The chemical problem at this site is how to lay helices across β-strands and loops where greasy side chains sit close to charged ones. A binder has to cover the first kind without stranding the second away from water or a partner. The target is a beta/gamma crystallin 'Greek key' domain-containing protein from Hyphomicrobiales, possibly just one domain of it, and the binder is a 90-residue minibinder. Every structure and binding outcome here is computed, not measured.

Target sequence: MIFMTNRRLFQAFLLAASALALSGSAQAQMLTGPEIKELFSGNTVAGIYVAGNFFSEFHSSDGRALGDNGYTLNVDACWNTDGDKACYHYGQPKDRRTYCFTVEKNGDSYSLRTSDTGRLNAVASIEKGNPRNHTDGGKRWSCDDLMSRRGAVPHMARLK

Starting binder: MSEAALEKIAQAFARHIDAARAFIARIRAHFEAHPGPPDPDAVEAFVRREDERLRDIFEGEGLDDEEREDYLYPFVFAYAINNGIIPRPE

Computed backbone of the complex, before any changes:
Amino acid sequence: MIFMTNRRLFQAFLLAASALALSGSAQAQMLTGPEIKELFSGNTVAGIYVAGNFFSEFHSSDGRALGDNGYTLNVDACWNTDGDKACYHYGQPKDRRTYCFTVEKNGDSYSLRTSDTGRLNAVASIEKGNPRNHTDGGKRWSCDDLMSRRGAVPHMARLK
Amino acid sequence: MSEAALEKIAQAFARHIDAARAFIARIRAHFEAHPGPPDPDAVEAFVRREDERLRDIFEGEGLDDEEREDYLYPFVFAYAINNGIIPRPE
Repeated sequence: MIFMTNRRLFQAFLLAASALALSGSAQAQMLTGPEIKELFSGNTVAGIYVAGNFFSEFHSSDGRALGDNGYTLNVDACWNTDGDKACYHYGQPKDRRTYCFTVEKNGDSYSLRTSDTGRLNAVASIEKGNPRNHTDGGKRWSCDDLMSRRGAVPHMARLK
Repeated sequence: MSEAALEKIAQAFARHIDAARAFIARIRAHFEAHPGPPDPDAVEAFVRREDERLRDIFEGEGLDDEEREDYLYPFVFAYAINNGIIPRPE
């Protein structure tokens, strides 16, 4: 008989991050939002949380983060950038929880710090593509309501 | 353990992700080969072997013997518990 203990440890972990706008680190290797998007999109972000679990997540260009968040397999995880931060969104649209991190390059690794406190959350590397064959387990979810698919192009009649 | 030491360990694993994957596979294999309540002495022996295997990547980040020892033993238990390999202690 296999006993499985199921916990929401990563949520307790991440909830402390809901503070106000922050003064982020002024380090020379801090990535911008466009740099984060270029680095993550279509690739796998894999690493270790300082709390001790490994994670591996393929960052689909459709906004889904597929794979293992270090505690459970993702069933609703979405990612995007917001300003110069990588943001992850869990749960159904009505009750989503959002956690954002700055990304600092240190040689071949990337330190992810919580955007509200600056505390180190994880260190990751980037694997090209989806070498671990992460999937949605046959049940696709959508991130379209979080992505800026509203046609972010301004009304052209108003351009200067 | 200091945040600086934790960052070095995380950097070692992130820079050597295949070694990290092999390490967690060996954690699973250890507990599958030793069913029932974990034996602290057997886990300590396993951790010493893993420290030996991983020493070069940790020393490459400047970790000393105490920092490695202080990290690895708790990590093996935490990983196994958090991944359902062994039950959470009471």

Each mutant is built on the best design so far, the incumbent, and compared with it.

## Mutant 1: p.Ala14Glu

Adding p.Ala14Glu to the binder should make predicted binding far weaker. Ala14, in helix 1, lies against target Val123 and Ala124 and makes a backbone hydrogen bond to target Ser125. The mutant cannot be placed reliably, so I can only infer that this close approach leaves no room for a carboxylate. Ala14 stays.

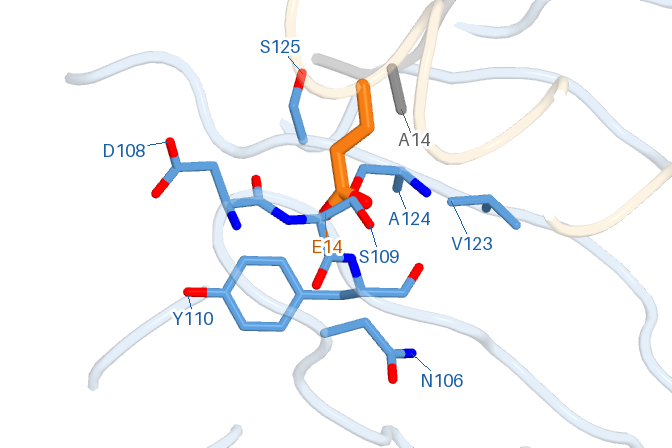
p.Ala14Glu laid onto the earlier pose near target Val123, Ala124 and Ser125, with the old side chain gray, the new one orange and target residues blue. Here and below, any dashes link polar atoms that lie close in one sampled model; only those that persist from model to model count as bonds in the text.

## Mutant 2: p.Phe13Met

Compared with the incumbent, p.Phe13Met is predicted to reduce affinity sharply. Phe13, also in helix 1, touches target Ile48 and Phe54, while methionine yields no trustworthy complex. Both are hydrophobic, which suggests that the ring's shape and rigidity matter. Phe13 stays.

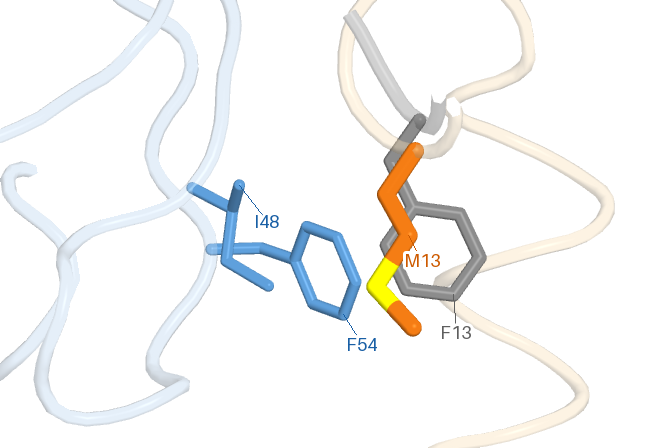
p.Phe13Met with target Ile48 and Phe54.

## Mutant 3: p.Ala10Leu

If the binder takes on p.Ala10Leu, its engagement with the target is expected to be greatly enhanced. From helix 1, alanine reaches only target Val123, whereas leucine spans Ile48, Val50 and Val123. Binder Leu6 also meets target Val50, and binder Gln11 meets target Ser109. Covering this apolar patch apparently outweighs losing binder Arg21's salt bridge to target Glu127 and its contact with Arg132. This mutant becomes the incumbent.

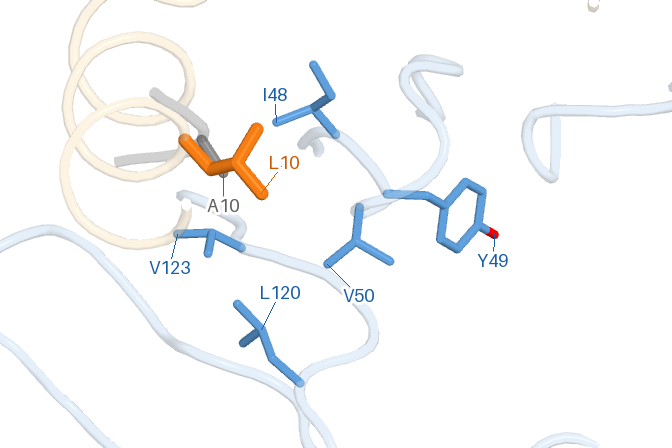
p.Ala10Leu with target Ile48, Val50 and Val123.

## Mutant 4: p.Leu10Arg/p.Phe75Glu

In silico, p.Leu10Arg/p.Phe75Glu should lower affinity drastically. No dependable pose emerges. Binder Phe75, in helix 4, has no consistent contact in the incumbent, so I suspect the charge that replaces Leu10 on the apolar patch, although the mutations are not separated. Neither is kept.

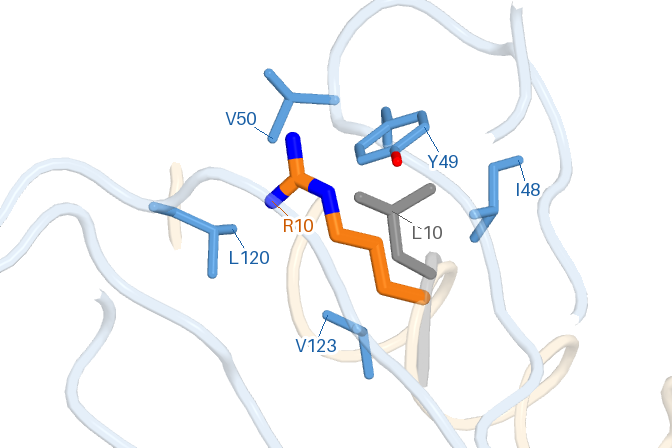
p.Leu10Arg laid onto the earlier pose near target Ile48, Val50 and Val123.

## Mutant 5: p.Leu10Gly/p.Ala14Ser

Put simply, p.Leu10Gly/p.Ala14Ser is predicted to make this binder stick far less tightly. Glycine only grazes target Ile48 and Val123 and misses Val50. Serine keeps Ala14's contacts and adds a hydrogen bond to target Ser109. That points toward the missing leucine, perhaps along with glycine's poor helix propensity, without clearing serine. Both are dropped.

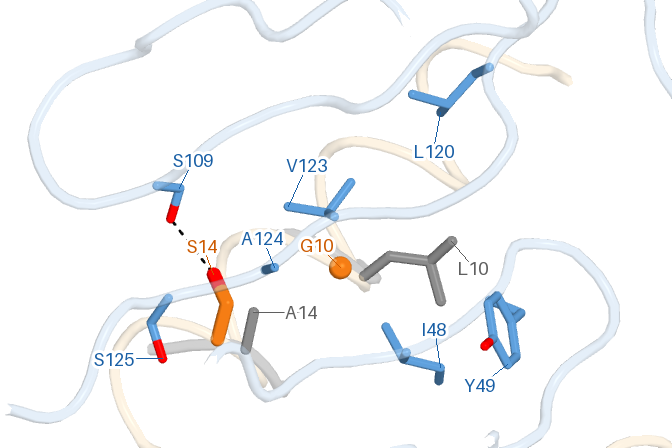
p.Leu10Gly/p.Ala14Ser with target Ile48, Ser109, Val123 and Ser125.

## Mutant 6: p.Arg15Glu

The computed verdict on p.Arg15Glu is essentially unchanged binding. Arg15, in helix 1, hydrogen-bonds to target Ser109 and the backbone of target Asn106. Glutamate gives up both bonds but rests against target Asp108 and Ser109. Presumably those bonds are worth little more than bonds to water. The incumbent keeps Arg15.

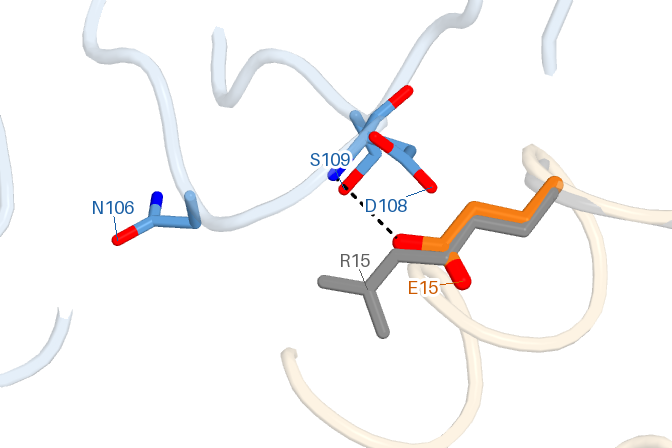
p.Arg15Glu with target Asn106, Asp108 and Ser109.

## Mutant 7: p.Asp18Arg

Adding p.Asp18Arg should make modelled binding weaker. In the incumbent, Asp18 of helix 2 forms a salt bridge with Arg132 on a target loop. Arginine finds no lasting partner, and the likely cost is trading an attractive pair for like charges. Asp18 stays.

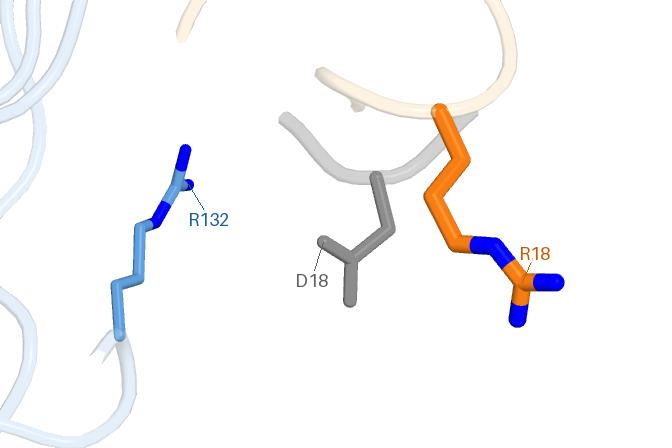
p.Asp18Arg with target Arg132.

## Mutant 8: p.Ile17Phe/p.Asp18Leu

Against the incumbent, p.Ile17Phe/p.Asp18Leu is predicted to reduce affinity severely. Ile17, in helix 2, sits on target Gly47 and Phe54, while phenylalanine meets Phe54 and Arg132. Leucine cannot replace Asp18's salt bridge, and a new one between binder Glu3 and target Arg113 does not rescue the design. Extra bulk and lost charge could both contribute. Neither mutation is kept.

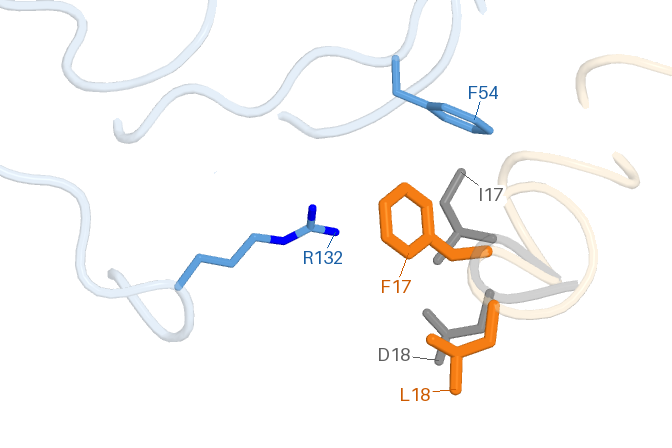
p.Ile17Phe/p.Asp18Leu near target Phe54 and Arg132, with the old binder laid onto the new pose.

## Mutant 9: p.Ile17Pro

If the binder takes on p.Ile17Pro, its engagement is expected to be impaired. Proline loses isoleucine's hold on target Gly47 and Phe54, and neighbouring binder Asp18 loses its salt bridge. Lacking a backbone NH, proline may also distort helix 2 locally. Ile17 stays.

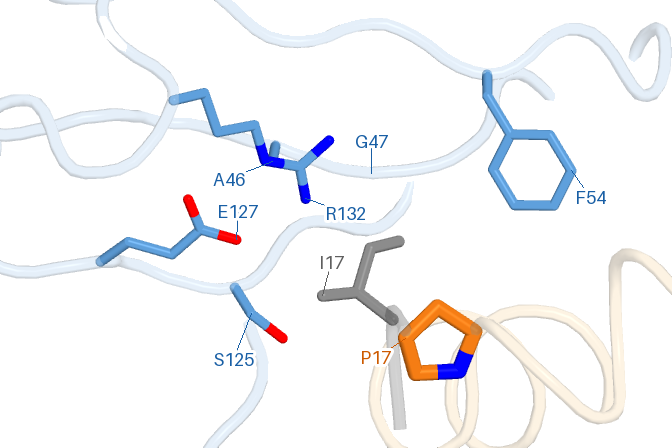
p.Ile17Pro with target Gly47, Phe54 and Arg132.

## Mutant 10: p.Phe13Ile/p.Ile17Arg

In silico, p.Phe13Ile/p.Ile17Arg should lower affinity by a wide margin. Binder Ile13 keeps the contact with target Ile48 and adds Phe54. Binder Arg17 exchanges target Gly47 and Phe54 for Ala46 and brings positive charge near target Arg132, whose bridge to binder Asp18 disappears. Repulsion is a plausible cause, but so is losing the ring at position 13. Both mutations are dropped.

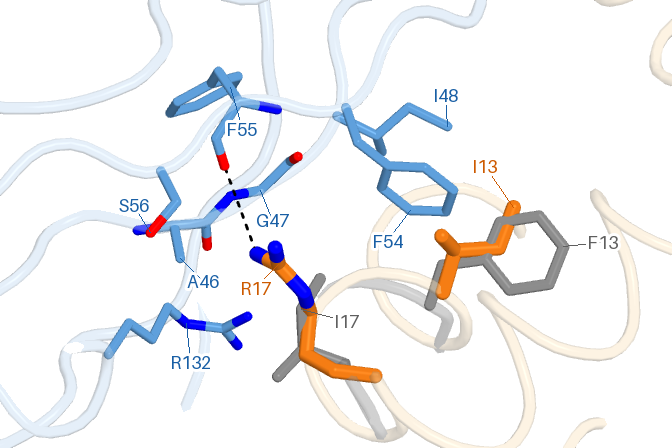
p.Phe13Ile/p.Ile17Arg with target Ala46, Ile48, Phe54 and Arg132.

## Mutant 11: p.Leu10Ile/p.Gln11Leu

Put simply, p.Leu10Ile/p.Gln11Leu makes the modelled binder stick much less tightly. Binder Leu10 covers the apolar patch and Gln11 touches target Ser109 and Val123, but the mutant has no credible pose to compare. A β-branched isoleucine might fit badly, or glutamine's polarity might be needed. The incumbent stands.

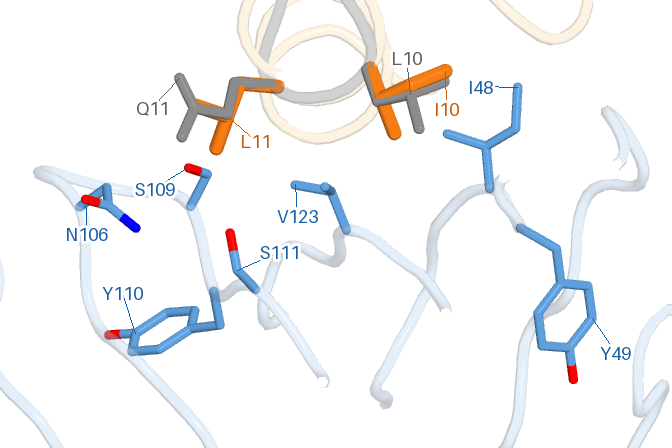
p.Leu10Ile/p.Gln11Leu laid onto the earlier pose near target Ile48, Ser109 and Val123.

## Mutant 12: p.Phe75Gln/p.Ala80Met

The verdict on p.Phe75Gln/p.Ala80Met is about the same predicted binding. Neither helix 4 position holds the target consistently in the incumbent. Afterwards, binder Gln75 just brushes target Ile48 and Gly52, and binder Met80 still has no regular partner, which probably explains the indifference. Neither is carried forward.

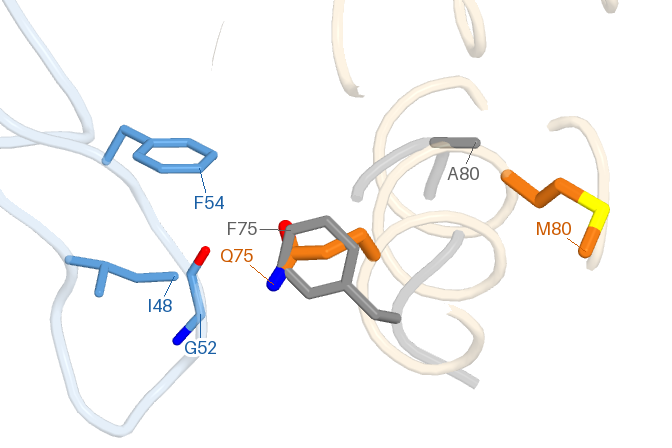
p.Phe75Gln/p.Ala80Met near target Ile48, Gly52 and Phe54, with the old binder laid onto the new pose.

## Mutant 13: p.Ile24Glu/p.Asn82Gln

Adding p.Ile24Glu/p.Asn82Gln should make predicted binding tighter. Position 24, in helix 2, touches target Phe54 before and after. In helix 4, Asn82 hardly reaches target Ala51, whereas Gln82 lies against target Tyr71 and hydrogen-bonds to its backbone. Binder Phe75 and Ala78 gain contacts with target Phe54 and Gly52 respectively, while binder Ile17 moves from target Gly47 and Phe54 to Ala46. Glutamine's extra reach may help seat helix 4, but neither mutation is tested alone. The pair joins the incumbent.

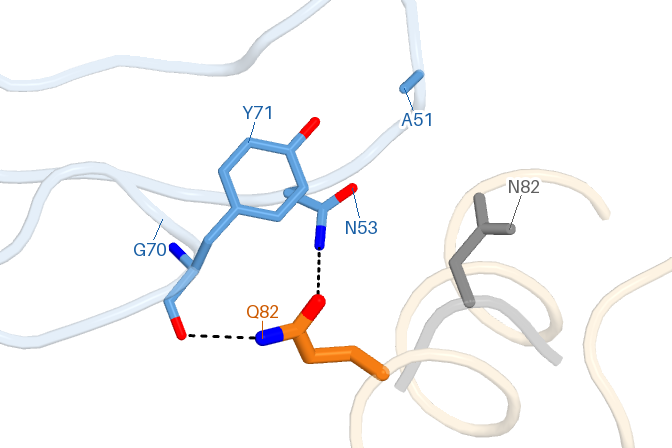
p.Asn82Gln with target Ala51 and Tyr71.

## Mutant 14: p.Ile17Leu/p.Glu24Trp

Compared with the new incumbent, p.Ile17Leu/p.Glu24Trp is predicted to roughly preserve affinity. Leucine keeps target Ala46 and adds Phe54 and Glu127, while tryptophan meets target Asn53 instead of Phe54. Binder Arg21 regains its bridge to target Glu127, but binder Gln82 loses its hydrogen bond. Gains and losses may cancel, and the incumbent stays.

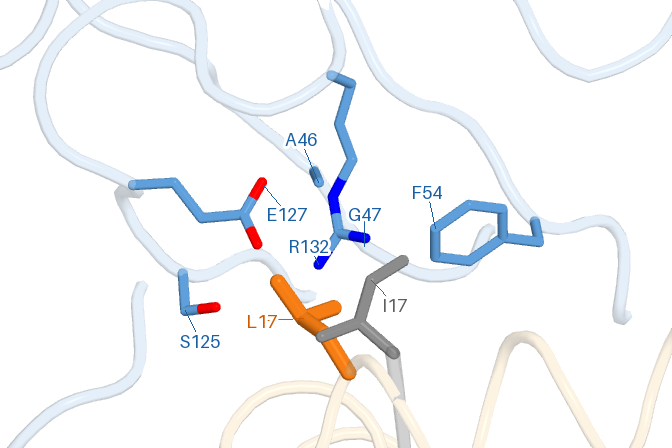
p.Ile17Leu with target Ala46, Phe54 and Glu127.

## Mutant 15: p.Pro74Phe/p.Phe75Ser

If the binder takes on p.Pro74Phe/p.Phe75Ser, its engagement is expected to be enhanced. In helix 4, Pro74 only skims target Ala51, while Phe74 settles against target Gly52. Serine gives up the contacts that Phe75 makes in this incumbent with target Ile48, Gly52 and Phe54. The pose shifts: binder Ile17 returns to target Gly47 and Phe54, binder Gln11 reaches target Asn106, and binder Gln82 loses its bond to target Tyr71.

Glycine leaves backbone open for a ring to lie against, so moving the aromatic may suit this surface. Removing proline could also alter the helix. Both mutations are carried forward, with no separate credit.

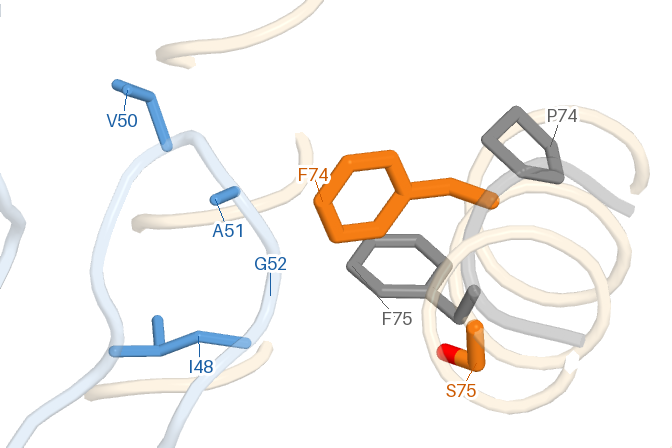
p.Pro74Phe/p.Phe75Ser near target Ile48, Ala51 and Gly52, with the old binder laid onto the new pose.

## Mutant 16: p.Ala78Ser

In silico, p.Ala78Ser should not appreciably alter affinity. Either side chain at this helix 4 position makes only glancing contact with target Ala51 and Gly52, so the hydroxyl seems to have little to do. The pose shifts and binder Gln11 leaves target Asn106, with no evident cost. Ala78 stays.

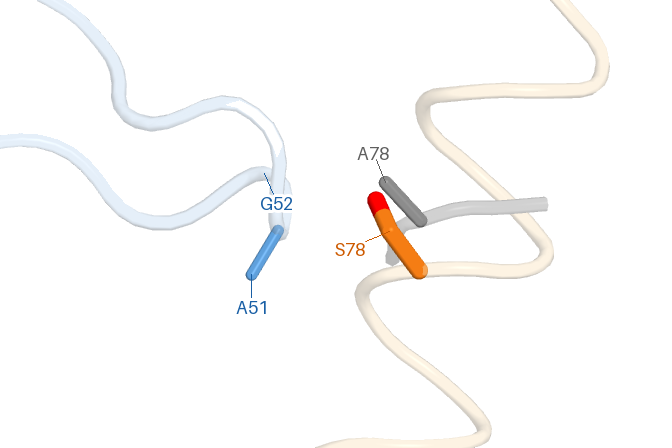
p.Ala78Ser with target Ala51 and Gly52.

## What the predictions favor

The best design is mutant 15, which carries p.Ala10Leu/p.Ile24Glu/p.Pro74Phe/p.Phe75Ser/p.Asn82Gln. It is predicted to bind far better than the start, and its interface is modelled with confidence.

Final binder: MSEAALEKILQAFARHIDAARAFEARIRAHFEAHPGPPDPDAVEAFVRREDERLRDIFEGEGLDDEEREDYLYFSVFAYAIQNGIIPRPE

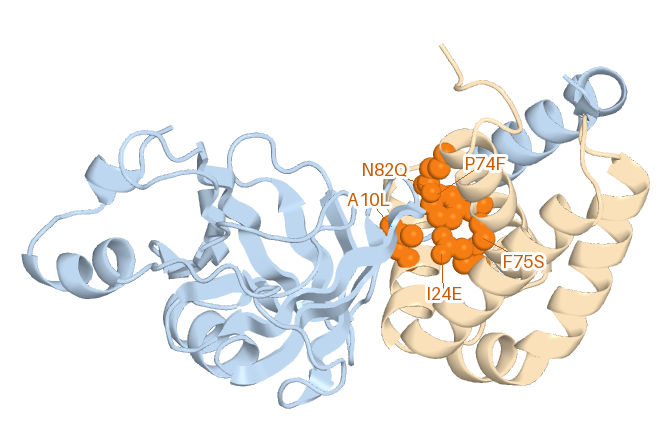
The whole final complex, with the target pale blue, the binder pale orange and side chains that differ from the start as orange spheres.

The predictions favor a closely fitted hydrophobic centre on helix 1. That means leucine at binder position 10 across target Ile48, Val50 and Val123, phenylalanine at 13 against target Ile48, and a small residue at 14 beside target Val123 and Ala124. On helix 2, they favor an aliphatic residue at 17 near target Phe54, and aspartate at 18 facing target Arg132. Binder Glu3 and Glu7 both pair with target Arg113 in the final model, though neither is varied.

The edges look more forgiving. Binder positions 15, 75, 78 and 80 each accept a substitution with little predicted effect, while Glu24 with Gln82, and Phe74 with Ser75, are favored as pairs.

On the evidence of single mutations, avoid methionine at binder position 13, glutamate at 14, proline at 17 and arginine at 18. The double mutants also argue, less directly, against charge at 10 or 17, against glycine at 10, and against assuming that one hydrophobic side chain can stand in for another at the centre.